Scientist: Charged side chains crowd the helices and loops of this site on YDL144C, an uncharacterized Saccharomyces cerevisiae protein. How can a nanobody make up for the water it displaces? Both chains are numbered sequentially, without antibody numbering.

The target is: MSRILVIGAGGVGVITALSLWLKKESDVSLVVRSDYDRVLKHGYTIESCDYGRLEGWRPHHIYSSVEDAASAADNQGYNYIVVTTKNIIDGPVNSRVSNIIRPVLEKNKELHGPQLTTHILLVQNGIDIEKEIWAEFPREQYRYTVLSGIQLIGSTKIGSGHISQVGQDHLSCGAFDPQDAAAIQAANDFVRMYSNEGQNFVEFDPRVRYSRWKKLLYNAAINTSTALVGLDVPRCLEFGVNKKSTEIEVFHPAMREIIAIAASEGIIIEEEFITMFTEITRKKVFKPSMCVDCEKGQLMELEVILGNPIRIAKRNGVATPTLSILYNLLVLVQAKLKERKGLLKFDEKTATLVDE

The starting binder is: EVQLVESGGGLVKPGGSLRLSCAASGFTFSSYAAAWFRQAPGKEREFVSAISSGGRTVYADSVKGRFTISRDNAKNSLYLQMNSLRAEDTAVYYCAAKYPYTYNWGQYDYWGQGTLVTVSS

The predicted pose of the binder on its target:
Amino acid sequence: MSRILVIGAGGVGVITALSLWLKKESDVSLVVRSDYDRVLKHGYTIESCDYGRLEGWRPHHIYSSVEDAASAADNQGYNYIVVTTKNIIDGPVNSRVSNIIRPVLEKNKELHGPQLTTHILLVQNGIDIEKEIWAEFPREQYRYTVLSGIQLIGSTKIGSGHISQVGQDHLSCGAFDPQDAAAIQAANDFVRMYSNEGQNFVEFDPRVRYSRWKKLLYNAAINTSTALVGLDVPRCLEFGVNKKSTEIEVFHPAMREIIAIAASEGIIIEEEFITMFTEITRKKVFKPSMCVDCEKGQLMELEVILGNPIRIAKRNGVATPTLSILYNLLVLVQAKLKERKGLLKFDEKTATLVDE
Amino acid sequence: EVQLVESGGGLVKPGGSLRLSCAASGFTFSSYAAAWFRQAPGKEREFVSAISSGGRTVYADSVKGRFTISRDNAKNSLYLQMNSLRAEDTAVYYCAAKYPYTYNWGQYDYWGQGTLVTVSS
């Protein structure tokens, strides 16, 4: 029976834990930060379009921190670490995935040495999100694989211990390194453990890099633009000059730049996806996740969605005039959010940033 | 032994045309994505165009409409037809190939030695 630690107890993390728990093939642990005491005493109330209504539900174990999960007296080592948190690499040090998972990797190594391979599943947006893991955990010292989870789900925490899932769960899971046989096996095993007989849709992804670059067309062009202006997708499209300028002058050019960057990395994305991604939410009064995060005063996944592709473009000599404008304006929005959260200070007497 | 060998470079007047070729050997070229990069004197190498194993093409904005990438898998060859050449197209042009399912930090697997294109009056 696989031992699984799910990190992040937002709408995605709780439904992920529930799906694994319902399958009865896994020992499921969940890290529950701010809601820990409430969930410990009363469990979750879950209203799920996939799984129905549950009251008083808990996975097999809950912890108030990753450190507590790692140091628990009955911890026998986790086979899977599932990271469902936002990846804010320009945010606080504690939001870096390597720092989040380090206590578990160290404990697994202490308990089992080379006998346990830890499967790290990143259920996060963006590209190059796996590189931090490989840089921080040398394979000579740690036994692990890195897996990619692309999850499309309409699941939200609507109150303390209360989850509402109105969008059906779709998960694509695969290995970042398609030549790593252990990672491929671990991804297929996770698909099996997550699948609930037609209640959700889960599949193995043999082309993780292609899939992430393809999804980036939407994220880098539309999530970013809507976050910058605070509008849903239909309003962005209808408010444009002649009802056309947003798609012709912003969305399409941004998507074409992503396609060129991916091609400079040897990944060829079909140009037909520009039209497909422009159209899939044209008639849905819907704010993408980055726009929602910004409106809630939360930091955006700016670097993994825009910063990383722009850095690749600079290395490969790909022009990114549209993406660069979006990125630099959103850097200012991110700084404004950081200032409001006390993570950044501006000295108004000197008109300069206070060093940390 | 893998080799990519470019040819067809030379001196051409602005507005003129050239056709570059790249001969591939030592691997199954038909399974690979292929690309052209270029590097002008004193500048960083830049992406020009790519073609998938199935023939789908991508172009940098600076060359779109003027350059055409193509491949002949039976001859293990990659081509770049360059029309309406400008002085800023002056560069060494490199052929590159990548197996699309190989993870190697986003770089192309194999590179040629380059062929010089000079666009000058």

Colleague: We can compare edits, beginning from a binder with no reliably predicted placement. Every structure and outcome here is computed, so each is a plausible estimate and none is a measurement.

Scientist: What happens with Tyr101→Lys and Asn104→Asp in the binder's CDR3 loop?

Colleague: The pair scores about level with the start and is not kept. Lys101 grazes target Pro178 and Gln179, while Asp104 rests against target Ile267 and makes a backbone hydrogen bond to Arg209.

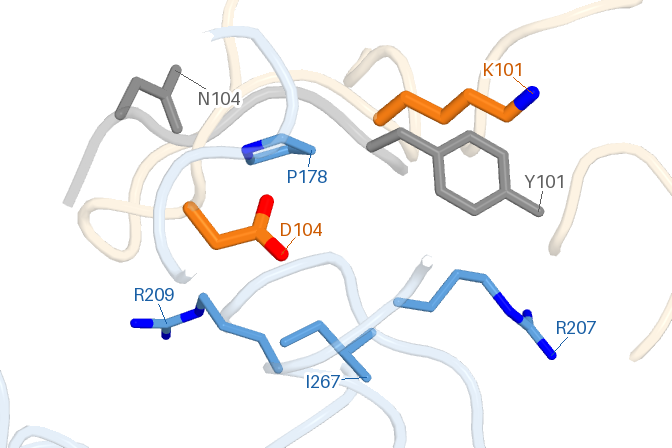
Tyr101→Lys and Asn104→Asp with target Pro178, Arg209 and Ile267, showing old side chains gray, new ones orange and target residues blue. The close-ups each come from a single predicted structure, whose polar contacts are dashed; a bond that most other predictions lack is treated as absent in the text.

Scientist: And Thr102→Tyr, in the same loop?

Colleague: It scores below the start, so threonine stays. Neither version settles into a dependable position, leaving no contacts to explain the drop.

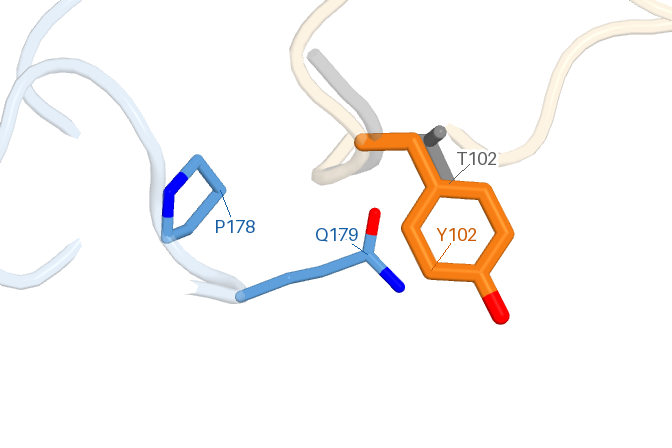
Thr102→Tyr with target Pro178 and Gln179.

Scientist: What about Tyr101→Arg alone?

Colleague: That scores above the start and becomes the best design so far. The binder now has a defined placement, with Arg101 brushing target Pro178, Pro206 and Arg207. Such light contact does little to explain the gain.

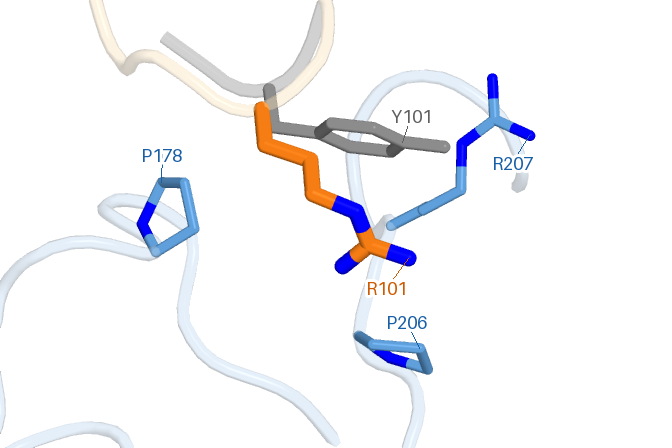
Tyr101→Arg with target Pro178, Pro206 and Arg207.

Scientist: Suppose we add Ala33→Ile in CDR1, Ser52→Phe in CDR2 and Tyr103→Thr in CDR3.

Colleague: The result scores far below the Arg101 design and is dropped. Its placement becomes uncertain. Previously, Ala33 skimmed target Gly266, Ser52 lay against target Ile268, and Tyr103 hydrogen-bonded to target Glu130 while covering Phe176, Asp177 and Pro178. Threonine probably lacks that reach, though the two enlarged side chains could also be responsible.

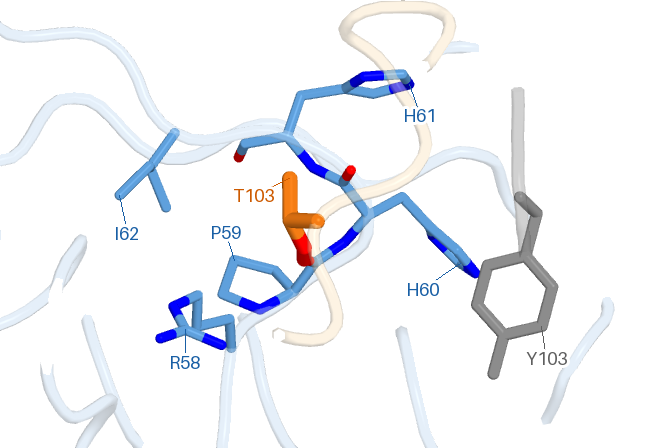
Tyr103→Thr, with the old binder overlaid on the new pose and target Arg58 through Ile62.

Scientist: How about Ala33→Ser, with Arg56→Phe in CDR2 and Lys98→Arg in CDR3?

Colleague: This also scores far below the best design so far and is discarded. Again no clear placement emerges. Phenylalanine cannot keep Arg56's salt bridge to target Glu270, and the other edits alter residues that met target Gly266. Any of them might matter.

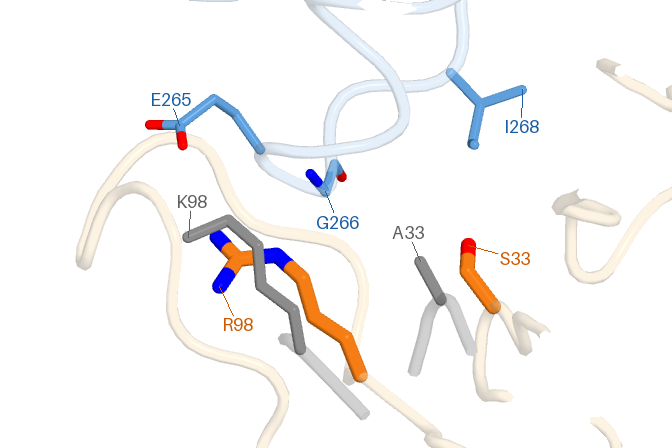
Lys98→Arg and Ala33→Ser with target Glu265, Gly266 and Ile268.

Scientist: What do Ser31→Asp in CDR1, and Arg101→Lys and Trp105→Arg in CDR3, do?

Colleague: Together they score far above the best design so far, and all carry forward. Binder position 31 has no lasting contact either way, and Lys101 only grazes target Pro178 and Gln179. Trp105 lay against target Lys131 and Trp134, whereas Arg105 just reaches Lys131. Binder Lys64 also loses its salt bridge to target Glu271. The contacts don't account for this gain.

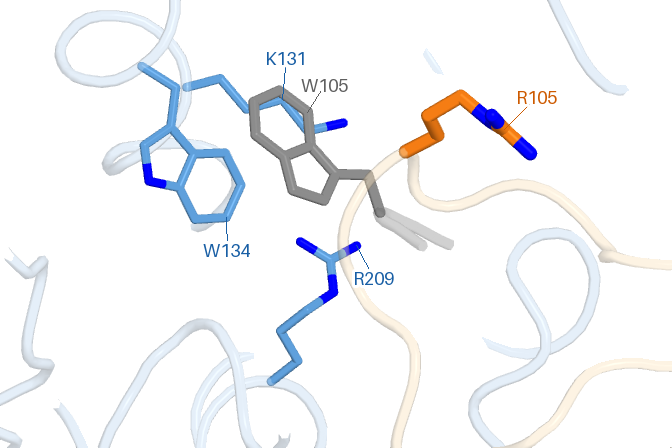
Trp105→Arg with target Lys131, Trp134 and Arg209.

Scientist: From there, what about Arg105→Tyr and its neighbour Gly106→His?

Colleague: They score below the best design so far, and neither stays. Both positions previously made only faint contact. Now Tyr105 has a backbone hydrogen bond to target Arg209, and His106 hydrogen-bonds to target Lys131, Arg209 and Glu265. However, binder Phe37 and Tyr108 lose their packing against target Ser264, which may outweigh the new bonds.

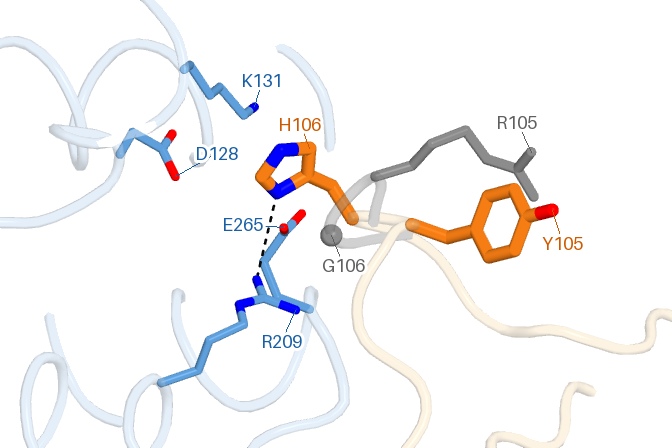
Gly106→His and Arg105→Tyr with target Asp128, Lys131, Arg209 and Glu265.

Scientist: And Val58→Phe in CDR2?

Colleague: Phenylalanine scores far below valine, which stays. Both sit against Ile259, Ala260 and Ala263 on a target helix. Elsewhere the binder gains some packing, but its Lys98 leaves target Gly266. Since this edit stands alone, a fair inference is that the patch suits a compact hydrophobic group, and a ring forces the interface to readjust.

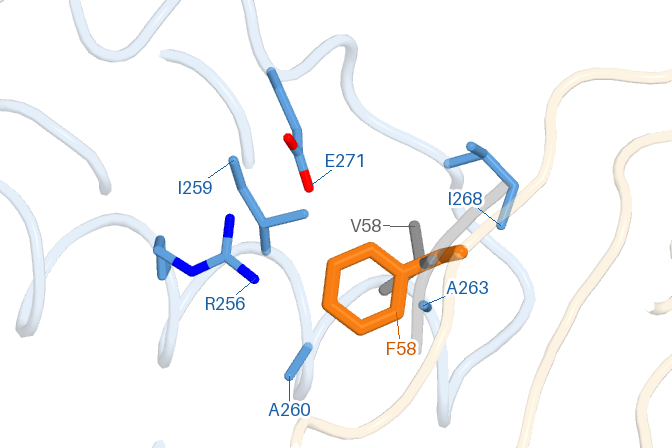
Val58→Phe with target Ile259, Ala260, Ala263 and Ile268.

Scientist: What comes of Tyr99→Asn and Arg105→Trp, both in CDR3?

Colleague: This trial scores above the best design so far and replaces it. Binder position 99 has no persistent contact before or after. The restored Trp105 lies against target Lys131 and Trp134, with a backbone hydrogen bond to Lys131. Its broad ring may help, but an earlier gain came with its removal, so the credit could belong to Asn99.

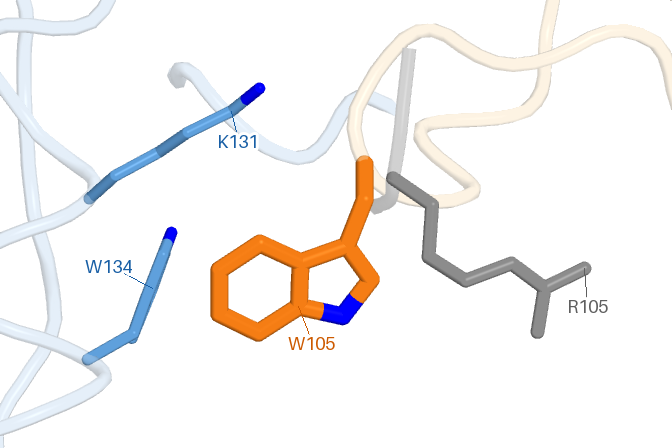
Arg105→Trp with target Lys131 and Trp134.

Scientist: Take Asp61→Glu in the framework, with Asn104→Arg and Tyr108→Trp in CDR3.

Colleague: That set scores slightly below the best design so far and is left behind. Binder positions 61 and 104 make no stable contact in either form. Tyr108 hydrogen-bonded to the target backbone at Ala263 and Gly266; Trp108 covers the same stretch but bonds to Ser264. Among other shifts, binder Trp105 loses its backbone bond to target Lys131, a possible cost.

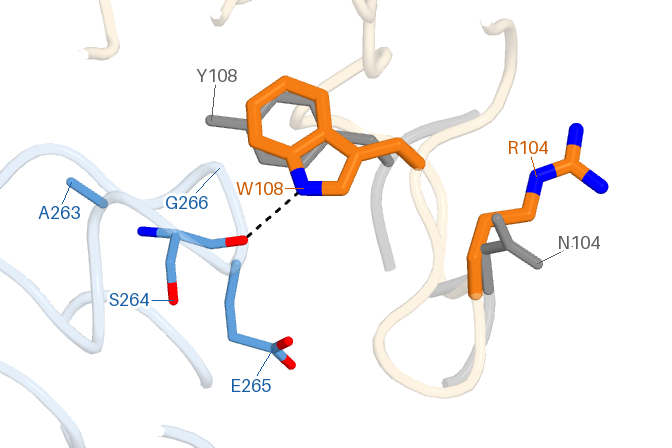
Tyr108→Trp and Asn104→Arg with target Ala263 through Gly266.

Scientist: What if Tyr108→Trp comes with Asn99→Thr and Asn104→Lys?

Colleague: It scores below the best design so far, so nothing is adopted. Trp108 switches backbone partners as before, Trp105 loses the same bond, and neither Thr99 nor Lys104 holds a contact. Binder Arg56 and Lys64 gain salt bridges to target Glu270 and Glu271, respectively, but surface ion pairs often contribute little because water competes for them.

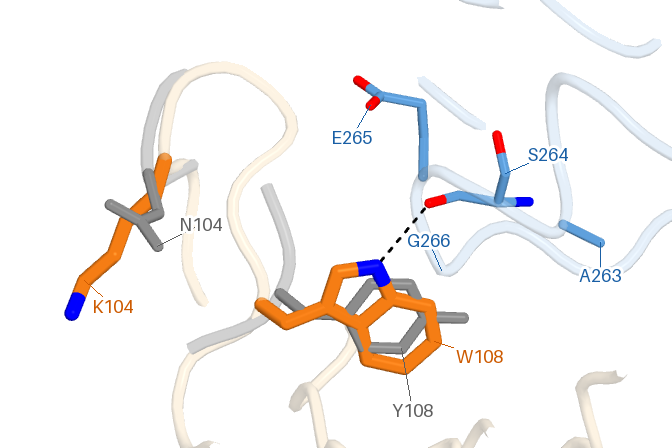
Tyr108→Trp and Asn104→Lys with target Ala263 through Gly266.

Scientist: And Asn99→Thr and Asn104→Lys with Thr102→Pro?

Colleague: Those score far below the best design so far and are dropped. Thr102 brushed target Pro178 and Gln179, while proline reaches only Pro178. Thr99 remains uninvolved and Lys104 meets target Trp134, but binder Tyr103 loses its hydrogen bond and packing with target Glu130. Proline restricts the backbone and may misplace the adjacent tyrosine.

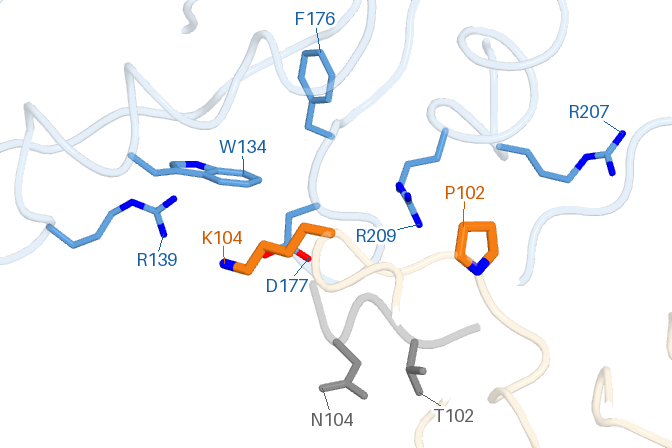
Thr102→Pro and Asn104→Lys, with the old binder overlaid on the new pose and target Trp134, Phe176, Asp177 and Arg209.

Scientist: How do Val58→Tyr, Lys98→Asn and Gly106→Arg fare?

Colleague: Far below the best design so far, so none is kept. The binder shifts. Tyr58 retains valine's helix contacts but misses target Ile268. Asn98 hydrogen-bonds to the backbone of target Gly266, and Arg106 makes a backbone bond to target Arg209. Meanwhile, framework Phe37, Glu46 and Phe47 lose packing against target Ser264, Gly317 and Ala263, respectively. This fits a size limit at position 58 without isolating it.

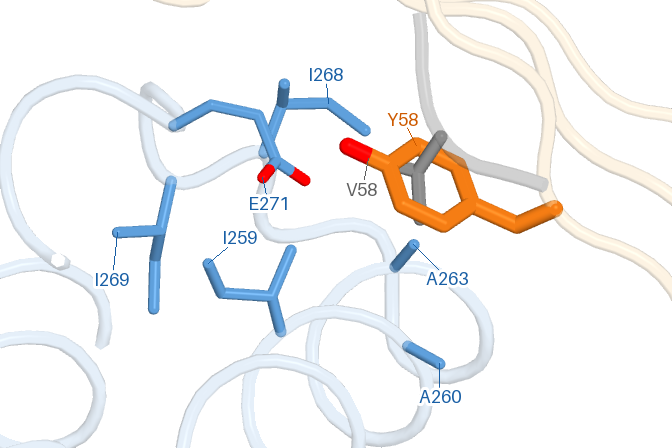
Val58→Tyr with target Ile259, Ala260, Ala263 and Ile268.

Scientist: Consider Ala33→Val and Ala34→Met in CDR1, plus Asn104→Lys, Gly106→His and Tyr108→Trp.

Colleague: The combination scores above the best design so far, and all five carry forward. Val33 fits against target Gly266 and Ile268, where alanine only skimmed Gly266. His106 replaces glycine's faint contacts with hydrogen bonds to target Asp128 and Glu265 and packing against Glu265, Ile312 and Arg315. Trp108 and Lys98 bond to the target backbone at Ser264 and Glu265, respectively. Met34 has no lasting contact, and Lys104 grazes target Arg209.

Valine may fill a small gap, and histidine can donate hydrogen bonds to acids. Yet His106, Lys104 and Trp108 each appeared in losing trials, so any benefit from them seems to depend on context.

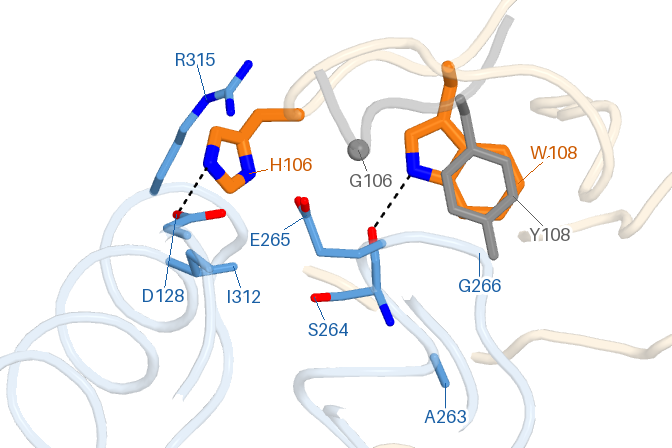
Tyr108→Trp and Gly106→His with target Asp128, Ser264, Glu265, Ile312 and Arg315.

Scientist: What about Val33→Leu, His106→Trp and Trp108→Asn?

Colleague: They score far below the best design so far, which stands. Leu33 keeps valine's partners, but Trp106 gives up histidine's hydrogen bonds and lies against target Trp134 and Asp177. Asn108 holds no contact, and binder Lys98 loses its bond to target Glu265. The binder probably suffers from losing its hold around that helix end.

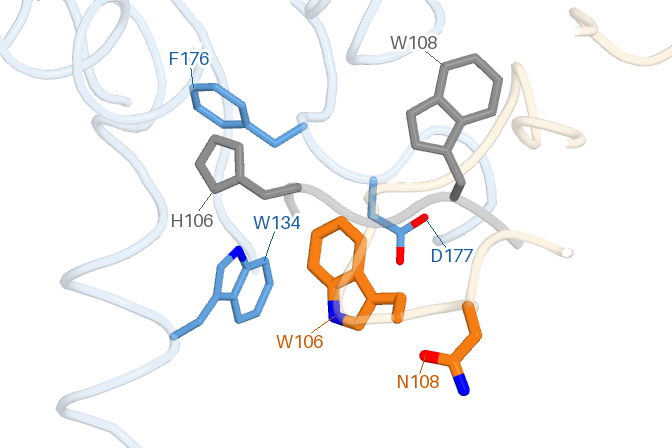
His106→Trp and Trp108→Asn, with the old binder overlaid on the new pose and target Trp134, Phe176 and Asp177.

Scientist: And Trp105→Tyr by itself?

Colleague: The two score about even, and tryptophan stays. Either ring rests against target Lys131. Tyr105 adds a hydrogen bond to target Asp128, and binder His106 adds one to target Arg315, perhaps only repaying the cost of shedding water.

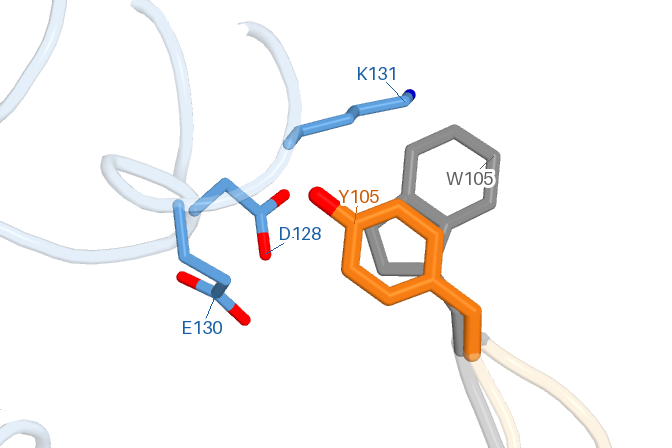
Trp105→Tyr with target Asp128, Glu130 and Lys131.

Scientist: What of Met34→Ala, Lys104→Arg and the framework edit Ala60→Val?

Colleague: They score on a par with the best design so far and are not retained. Binder positions 34 and 60 have no regular target partner, and either basic residue at 104 merely brushes target Arg209. Contacts gained and lost elsewhere may cancel.

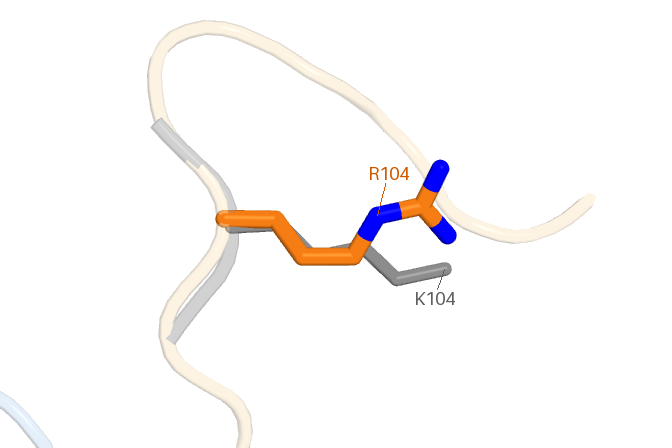
Lys104→Arg, with no target residue near enough to draw.

Scientist: Which design comes out best overall?

Colleague: The one carrying Ser31→Asp, Ala33→Val, Ala34→Met, Tyr99→Asn, Tyr101→Lys, Asn104→Lys, Gly106→His and Tyr108→Trp. It scores far above the start and has a confidently predicted interface.

Its sequence is: EVQLVESGGGLVKPGGSLRLSCAASGFTFSDYVMAWFRQAPGKEREFVSAISSGGRTVYADSVKGRFTISRDNAKNSLYLQMNSLRAEDTAVYYCAAKNPKTYKWHQWDYWGQGTLVTVSS

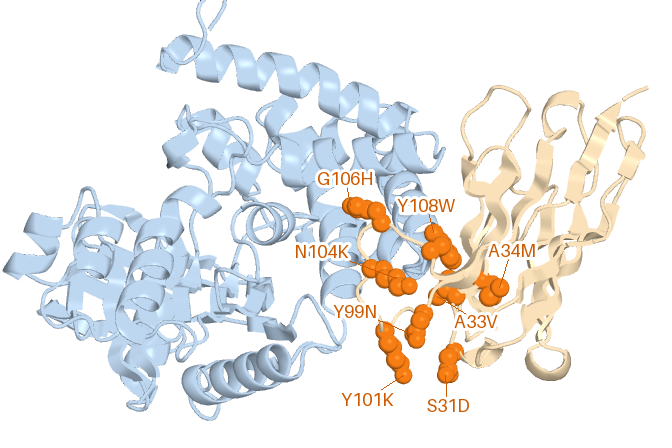
The whole final complex, with the target pale blue, the binder pale orange and side chains that differ from the start as orange spheres.

Scientist: So what does this target want from a binder?

Colleague: The predictions favor compact side chains over the target's Ile259, Ala263 and Ile268 patch: most clearly Val58, with Val33 and Ser52 alongside. Framework Phe37 and Phe47 cover target Ser264, while binder Arg56 and Lys64 pair with target Glu272 and Glu271.

In CDR3, they favor Tyr103, which hydrogen-bonds to target Glu130 and Trp134 and spreads its ring over Phe176 through Pro178. Either tryptophan or tyrosine at 105 suits target Lys131. In the final combination, His106 links target Asp128 and Glu265, while Lys98 and Trp108 engage the target backbone at the helix end.

They argue against an aromatic ring at binder position 58. Less certainly, because those edits came in groups, they disfavor proline at 102, small polar residues at 103 or 108, and tryptophan or arginine at 106. Extra hydrogen bonds or salt bridges are no guarantee of better predicted binding, especially when existing packing is lost.